# Editing an antibody against a GSKIP domain-containing protein

Our starting design is an antibody Fv whose loops sit across an acidic helix and the neighboring strands of a GSKIP domain-containing protein from Atheliaceae. Every structure and binding outcome here is a computer prediction, with nothing measured.

Target: MSVVSPGSPSLYNFDSDELERALEEQSFGISEFELEDSTSSLESSALVTLLEGEVVAISLSSRGYQLIRNPRSSSPRMGKIYEAIESLLQSVSPLYERKRRENLFAQLERWS

Starting design: VH: DVQLQESGPGLVKPSQSLSLTCTVTGYSLTSHGYWNWIRQFPGNELEWMGYILDSGPDTYNPSLKSRISITRDTSKNQFFLQLNPVTTEDTATYYCARIRPFNPGSHYWGQGTLVTVSA VL: DIKMTQSPSLMSASPGEKVTMTCSASSSILTVYWYQQKPRSSPKPWIYLSGNDISGVPARFSGSGSGTSYSLTISSMEAEDAATYYCQQRYSKRPTFGAGTKLEIK

Numbering runs sequentially along each chain, and antibody residues are marked heavy or light. At the target's helix, heavy H32 and S55 hydrogen-bond to E20, while heavy L53 lies against E20, E24 and strand residue F33. Along the strands, heavy F102 rests on target F33, E34, L47 and V55. Heavy R100 forms salt bridges with target E34 and D37, and light R90 with target E32.

## Candidate 1

How is predicted binding affected by light L30M + light Y91D?

Result: Negatively. In the starting design, light L30 touches target G53, while light Y91 lies against target S31 and L51 and hydrogen-bonds to the L51 backbone. Aspartate probably cannot replace that ring, but the candidate has no reliable structure to check. The starting design remains the current lead.

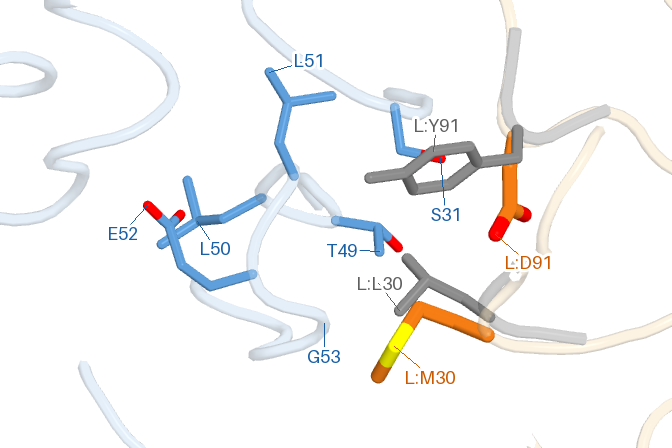
Light L30M + light Y91D are overlaid on the earlier pose near target S31, L51 and G53, with old side chains gray, new ones orange and target residues blue. These views use one predicted model apiece and draw its polar contacts as dashes; only those that persist from model to model count as bonds in the text.

## Candidate 2

True or false: heavy G56M + light L30P makes the antibody a weaker binder.

Result: False; predicted binding barely shifts. Heavy M56 only grazes target E24, as glycine does, and light P30 keeps leucine's contact with target G53. Neither edit is kept.

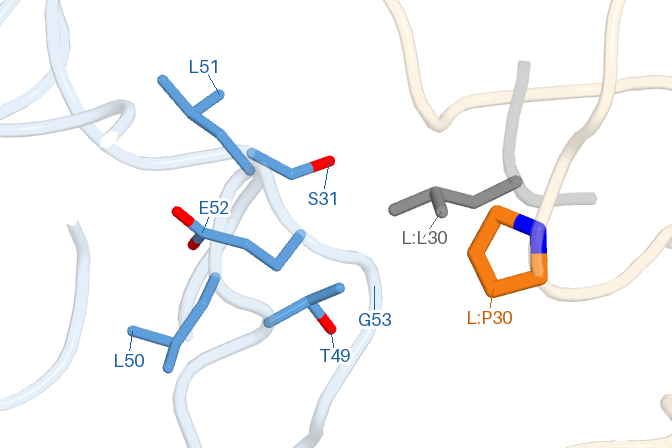
Light L30P appears beside target L51, E52 and G53.

## Candidate 3

How would heavy L53D + heavy F102L change the interaction with the target?

Result: It would weaken it greatly, by prediction, and no dependable pose emerges. Aspartate plausibly meets repulsion where heavy L53 touches target E20 and E24. Leucine also offers less surface than heavy F102 to target F33, L47 and V55. Either edit could be responsible.

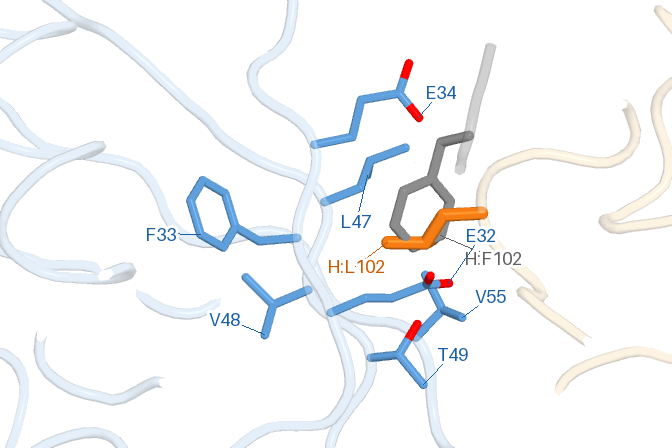
Heavy F102L is shown with target F33, E34, L47 and V55.

## Candidate 4

What does heavy H32S + heavy L53R do to affinity for the target?

Result: It sharply lowers predicted affinity. Heavy H32 and L53 both contact target E20 in the current lead, so changing them together may unsettle the hold on the helix. Without a trustworthy pose, we cannot tell what the replacements do.

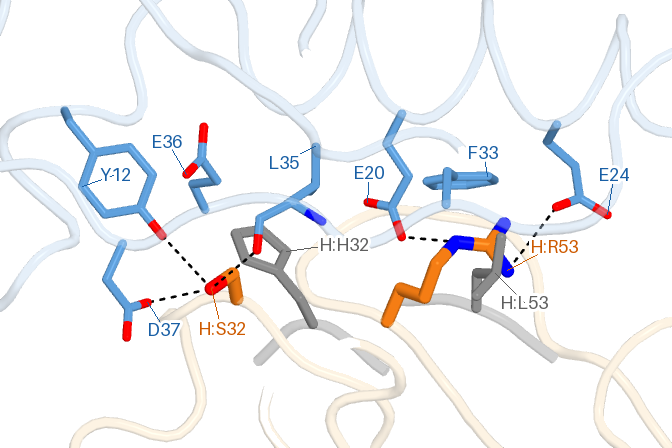
Heavy H32S + heavy L53R appear with target E20, E24, F33 and L35.

## Candidate 5

What does heavy S55R + heavy F102G do to binding?

Result: It weakens modelled binding severely, leaving the pose uncertain. Small heavy S55 hydrogen-bonds to target E20 through both backbone and side chain, and arginine may not fit there. Glycine, meanwhile, removes the whole ring that heavy F102 lays on the strands.

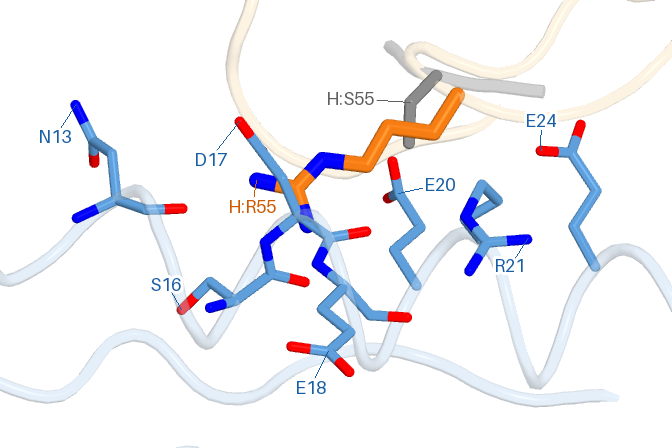
Heavy S55R is overlaid on the earlier pose near target D17, E20 and R21.

## Candidate 6

Is binding preserved, improved, or reduced following heavy F102D + heavy N103K?

Result: Much reduced, in the prediction. Aspartate would bring charge to nonpolar target L47 and V55, a likely penalty. Lysine replaces heavy N103, a hydrogen-bond partner of target E34, and any attraction it offers fails to rescue the pair. The new contacts cannot be placed reliably.

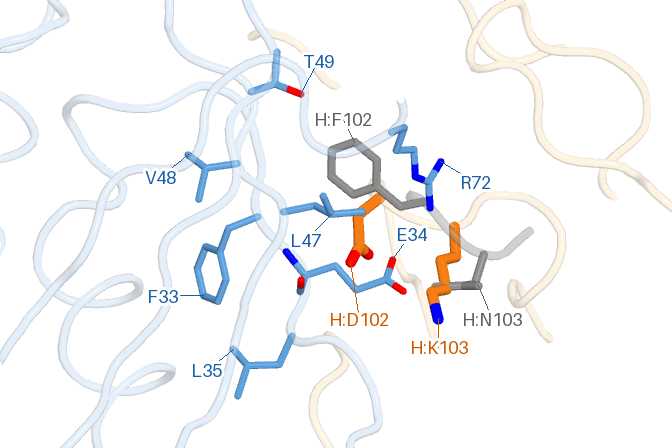
Heavy F102D + heavy N103K are overlaid on the earlier pose beside target E34, L47 and R72.

## Candidate 7

How is binding affected by heavy D54Y + light K93Q?

Result: Very negatively, as computed. Heavy D54 sits near the like charges of target D17 and E20, and light K93 hydrogen-bonds to target S27. Removing the acid ought to help, so perhaps tyrosine is too bulky or glutamine is costly. No reliable pose settles the matter.

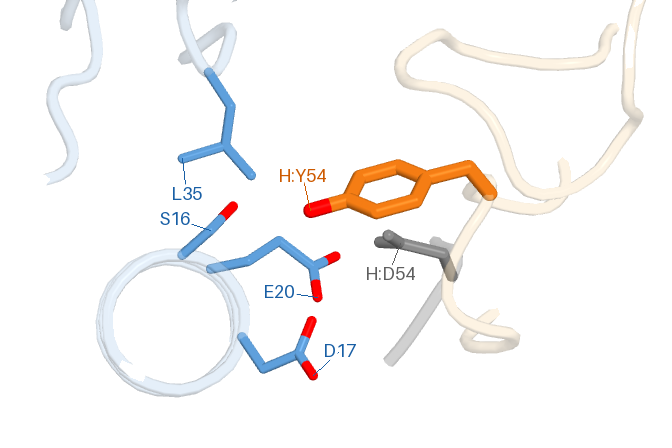
Heavy D54Y is shown near target S16, D17 and E20.

## Candidate 8

True or false: heavy G56D + light Y91F makes the antibody a weaker binder.

Result: True; it is predicted to become far weaker, with no settled pose. Heavy D56 would add an acid near target E24, while light F91 lacks the hydroxyl that presumably bonds to the backbone of target L51. Both are plausible costs.

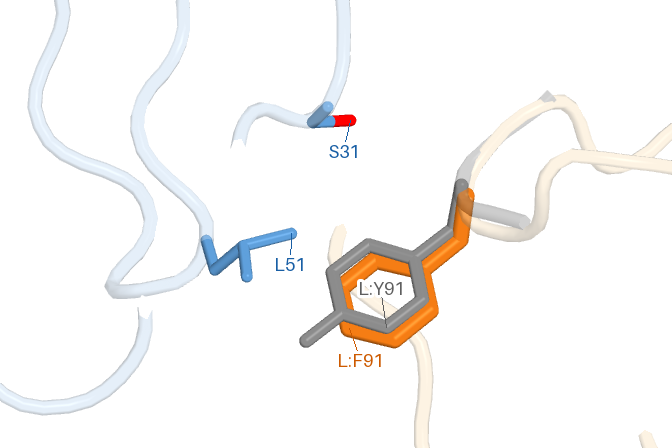
Light Y91F is overlaid on the earlier pose beside target S31 and L51.

## Candidate 9

How would heavy H32Y + heavy L53F change the interaction?

Result: It would be expected to weaken it greatly. Heavy H32 touches target E20 and L35, and heavy L53 also meets target E20. Enlarging both may crowd this spot, although the structure is too uncertain to confirm it.

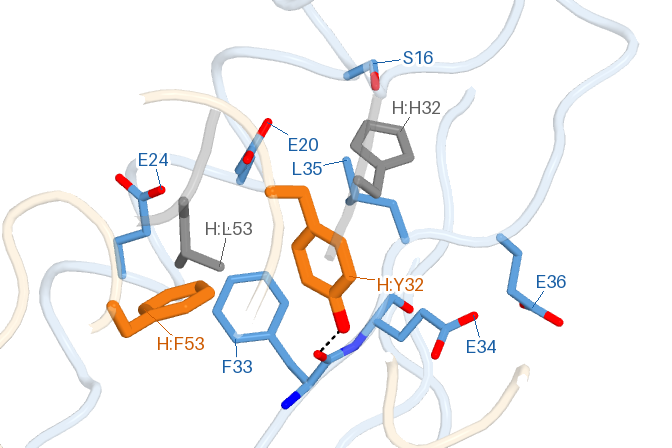
Heavy H32Y + heavy L53F appear with target E20, E24, F33 and L35.

## Candidate 10

What does heavy D54N + light S92L do to affinity?

Result: It raises predicted affinity substantially, and this candidate becomes the current lead. Asparagine keeps aspartate's size without its charge: heavy N54 hydrogen-bonds to target D17 and, through its own backbone, to target E20. Light L92 forms a backbone-to-backbone bond with target S31, where serine has no lasting contact, and light K93 gains a salt bridge to target E24. Relieved repulsion is a likely contributor, but the edits are not tested apart.

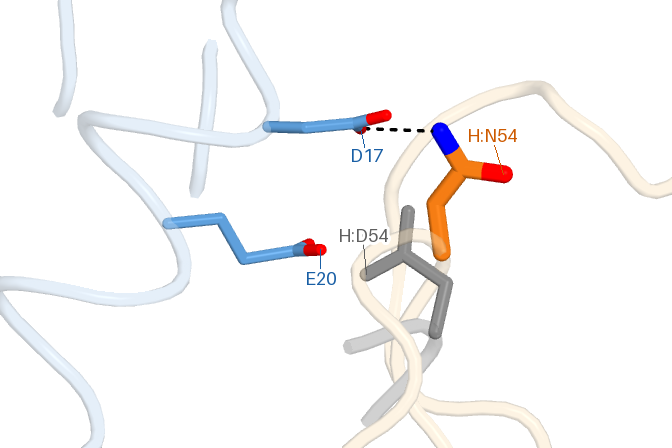
Heavy D54N is shown beside target D17 and E20.

## Candidate 11

What does heavy H32S + light K93F do to binding?

Result: It strengthens predicted binding, and both edits join the current lead. Heavy S32 trades histidine's hydrogen bonds with target S16 and E20 for bonds to target D37 and the L35 backbone. Light F93 gives up the salt bridge to target E24 but spreads across target S27, I30, S31, E32 and F33, a stretch that seems to suit a broad ring. Candidate 4 also contains heavy H32S, so the surrounding edits evidently matter.

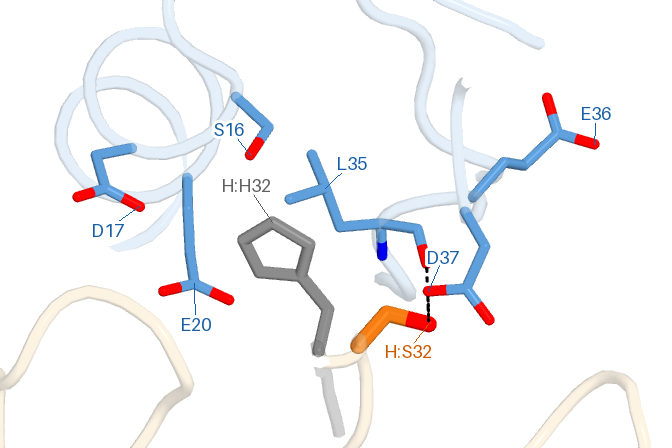
Heavy H32S appears with target S16, E20, L35 and D37.

## Candidate 12

Is binding preserved, improved, or reduced following heavy R100T + light L30G?

Result: Greatly reduced, as modelled. Heavy T100 still touches target E34 but loses arginine's salt bridges to target E34 and D37. Light G30 only brushes target G53, whereas leucine covers target L51 and G53. Lost charge pairing and lost packing may both contribute.

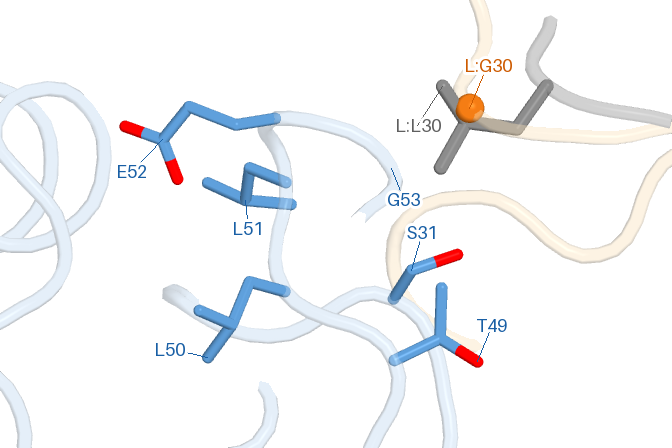
Light L30G is shown near target L51, E52 and G53.

## Candidate 13

How is binding affected by heavy L53R + light P95R?

Result: Negatively, by prediction. Heavy R53 forms salt bridges with target E20 and E24, which leucine simply rests against, and light R95 gains only a glancing contact with target E32. However, heavy N54 and S55 lose their backbone hydrogen bonds to target E20 and R21, respectively. Disturbing the loop may cost more than the bridges repay.

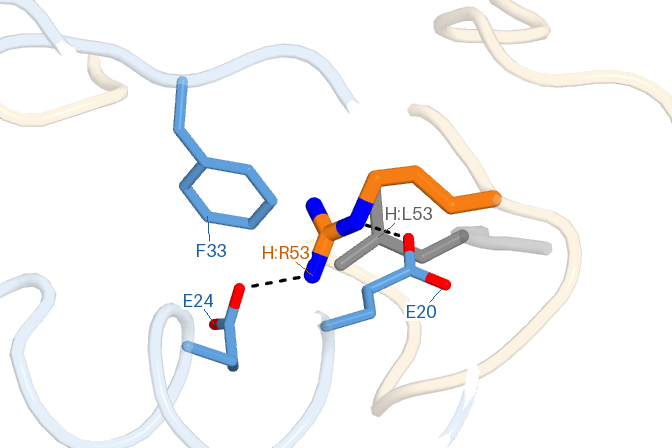
Heavy L53R appears with target E20, E24 and F33.

## Candidate 14

True or false: heavy F102L + light L30G makes the antibody a weaker binder.

Result: True; computed binding is far weaker. Heavy L102 holds on to target E34 and L47 but loses phenylalanine's contacts with target F33, V48, V55 and R72. Light G30 scarcely reaches target L51 and G53. Both smaller residues appear to leave surface uncovered.

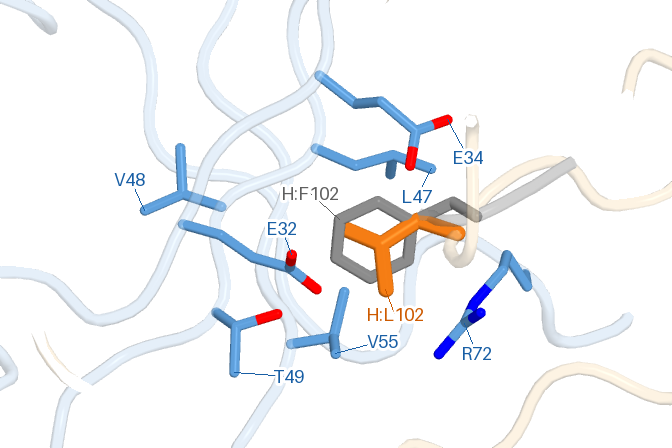
Heavy F102L is shown among target E34, L47, V48, V55 and R72.

## Candidate 15

How would heavy L53R + heavy R100T change the interaction?

Result: It would weaken it, according to the prediction. Heavy R53 gains salt bridges to target E20 and E24, while heavy T100 forfeits those to target E34 and D37. Heavy S32 and N54 also lose backbone hydrogen bonds. Salt bridges at one site apparently do not substitute for those at another.

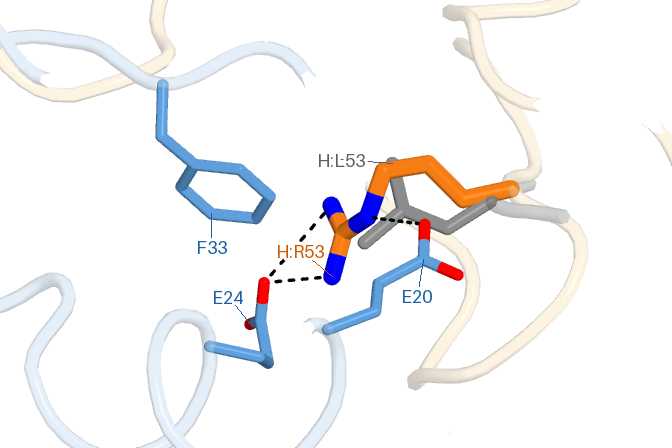
Heavy L53R is drawn beside target E20, E24 and F33.

## Candidate 16

What does heavy Y34H + heavy P101I do to affinity?

Result: Nothing meaningful; predicted affinity holds steady. Heavy H34 still touches target F33 but drops tyrosine's bond to its backbone. Heavy I101 exchanges proline's packing against target E32 and E34 for a backbone hydrogen bond to the latter. Gains and losses here and nearby seem to cancel, and the current lead stands.

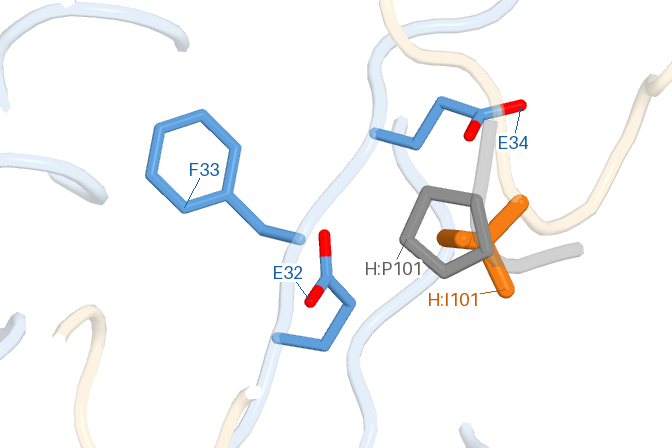
Heavy P101I appears beside target E32, F33 and E34.

## Candidate 17

What does heavy L53R + heavy G105D do to binding?

Result: It weakens predicted binding. Heavy position 105 makes no lasting target contact either way. Heavy R53 again bridges to target E20 and E24, and heavy N54 again loses its backbone bond to target E20. The repetition casts suspicion on arginine, though it is never tested alone.

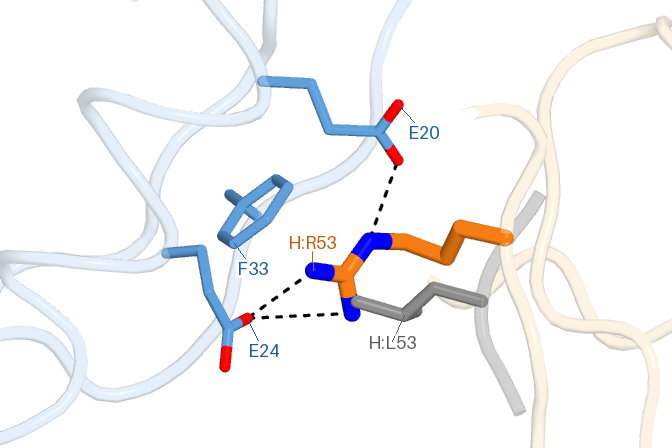
Heavy L53R is shown near target E20, E24 and F33.

## What this target wants

The best design is candidate 11, carrying heavy H32S + heavy D54N + light S92L + light K93F. It is predicted to bind far better than the starting design, and its interface is confidently modelled.

Final design: VH: DVQLQESGPGLVKPSQSLSLTCTVTGYSLTSSGYWNWIRQFPGNELEWMGYILNSGPDTYNPSLKSRISITRDTSKNQFFLQLNPVTTEDTATYYCARIRPFNPGSHYWGQGTLVTVSA VL: DIKMTQSPSLMSASPGEKVTMTCSASSSILTVYWYQQKPRSSPKPWIYLSGNDISGVPARFSGSGSGTSYSLTISSMEAEDAATYYCQQRYLFRPTFGAGTKLEIK

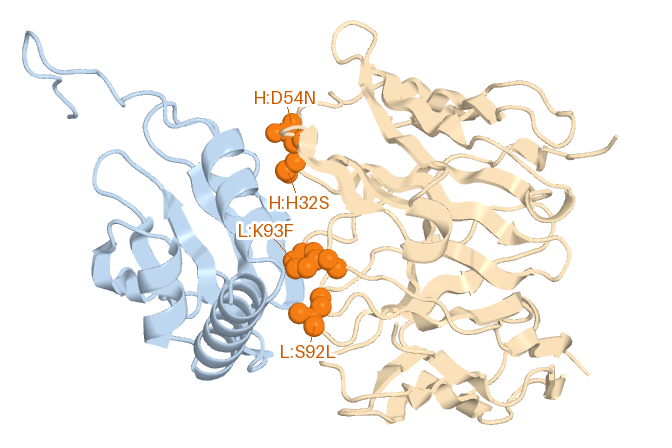
The final complex shows the target in pale blue, the antibody in pale orange and side chains that differ from the start as orange spheres.

Along the strands, the predictions favor an aromatic ring at heavy 102 over target F33, L47, V48 and V55, with heavy R100 pairing with target E34 and D37 and heavy N103 bonding to target E34 and R72.

Near the acidic helix, they favor compact, neutral residues: heavy N54 and S55 for hydrogen bonds to target D17 and E20, and heavy L53 for packing. Nearby, small polar heavy S32 reaches target L35 and D37.

On the light chain, they favor nonpolar coverage, with light L30 and Y91 against target L51, light L92 ending up against target F28, and light F93 across target S27 and I30 through F33.

They disfavor shrinking heavy F102, glycine at light 30, losing the charge of heavy R100, and acids facing the helix. Even arginine at heavy 53 fares poorly despite complementary charge. Because every candidate pairs two edits, each single-position preference remains an inference.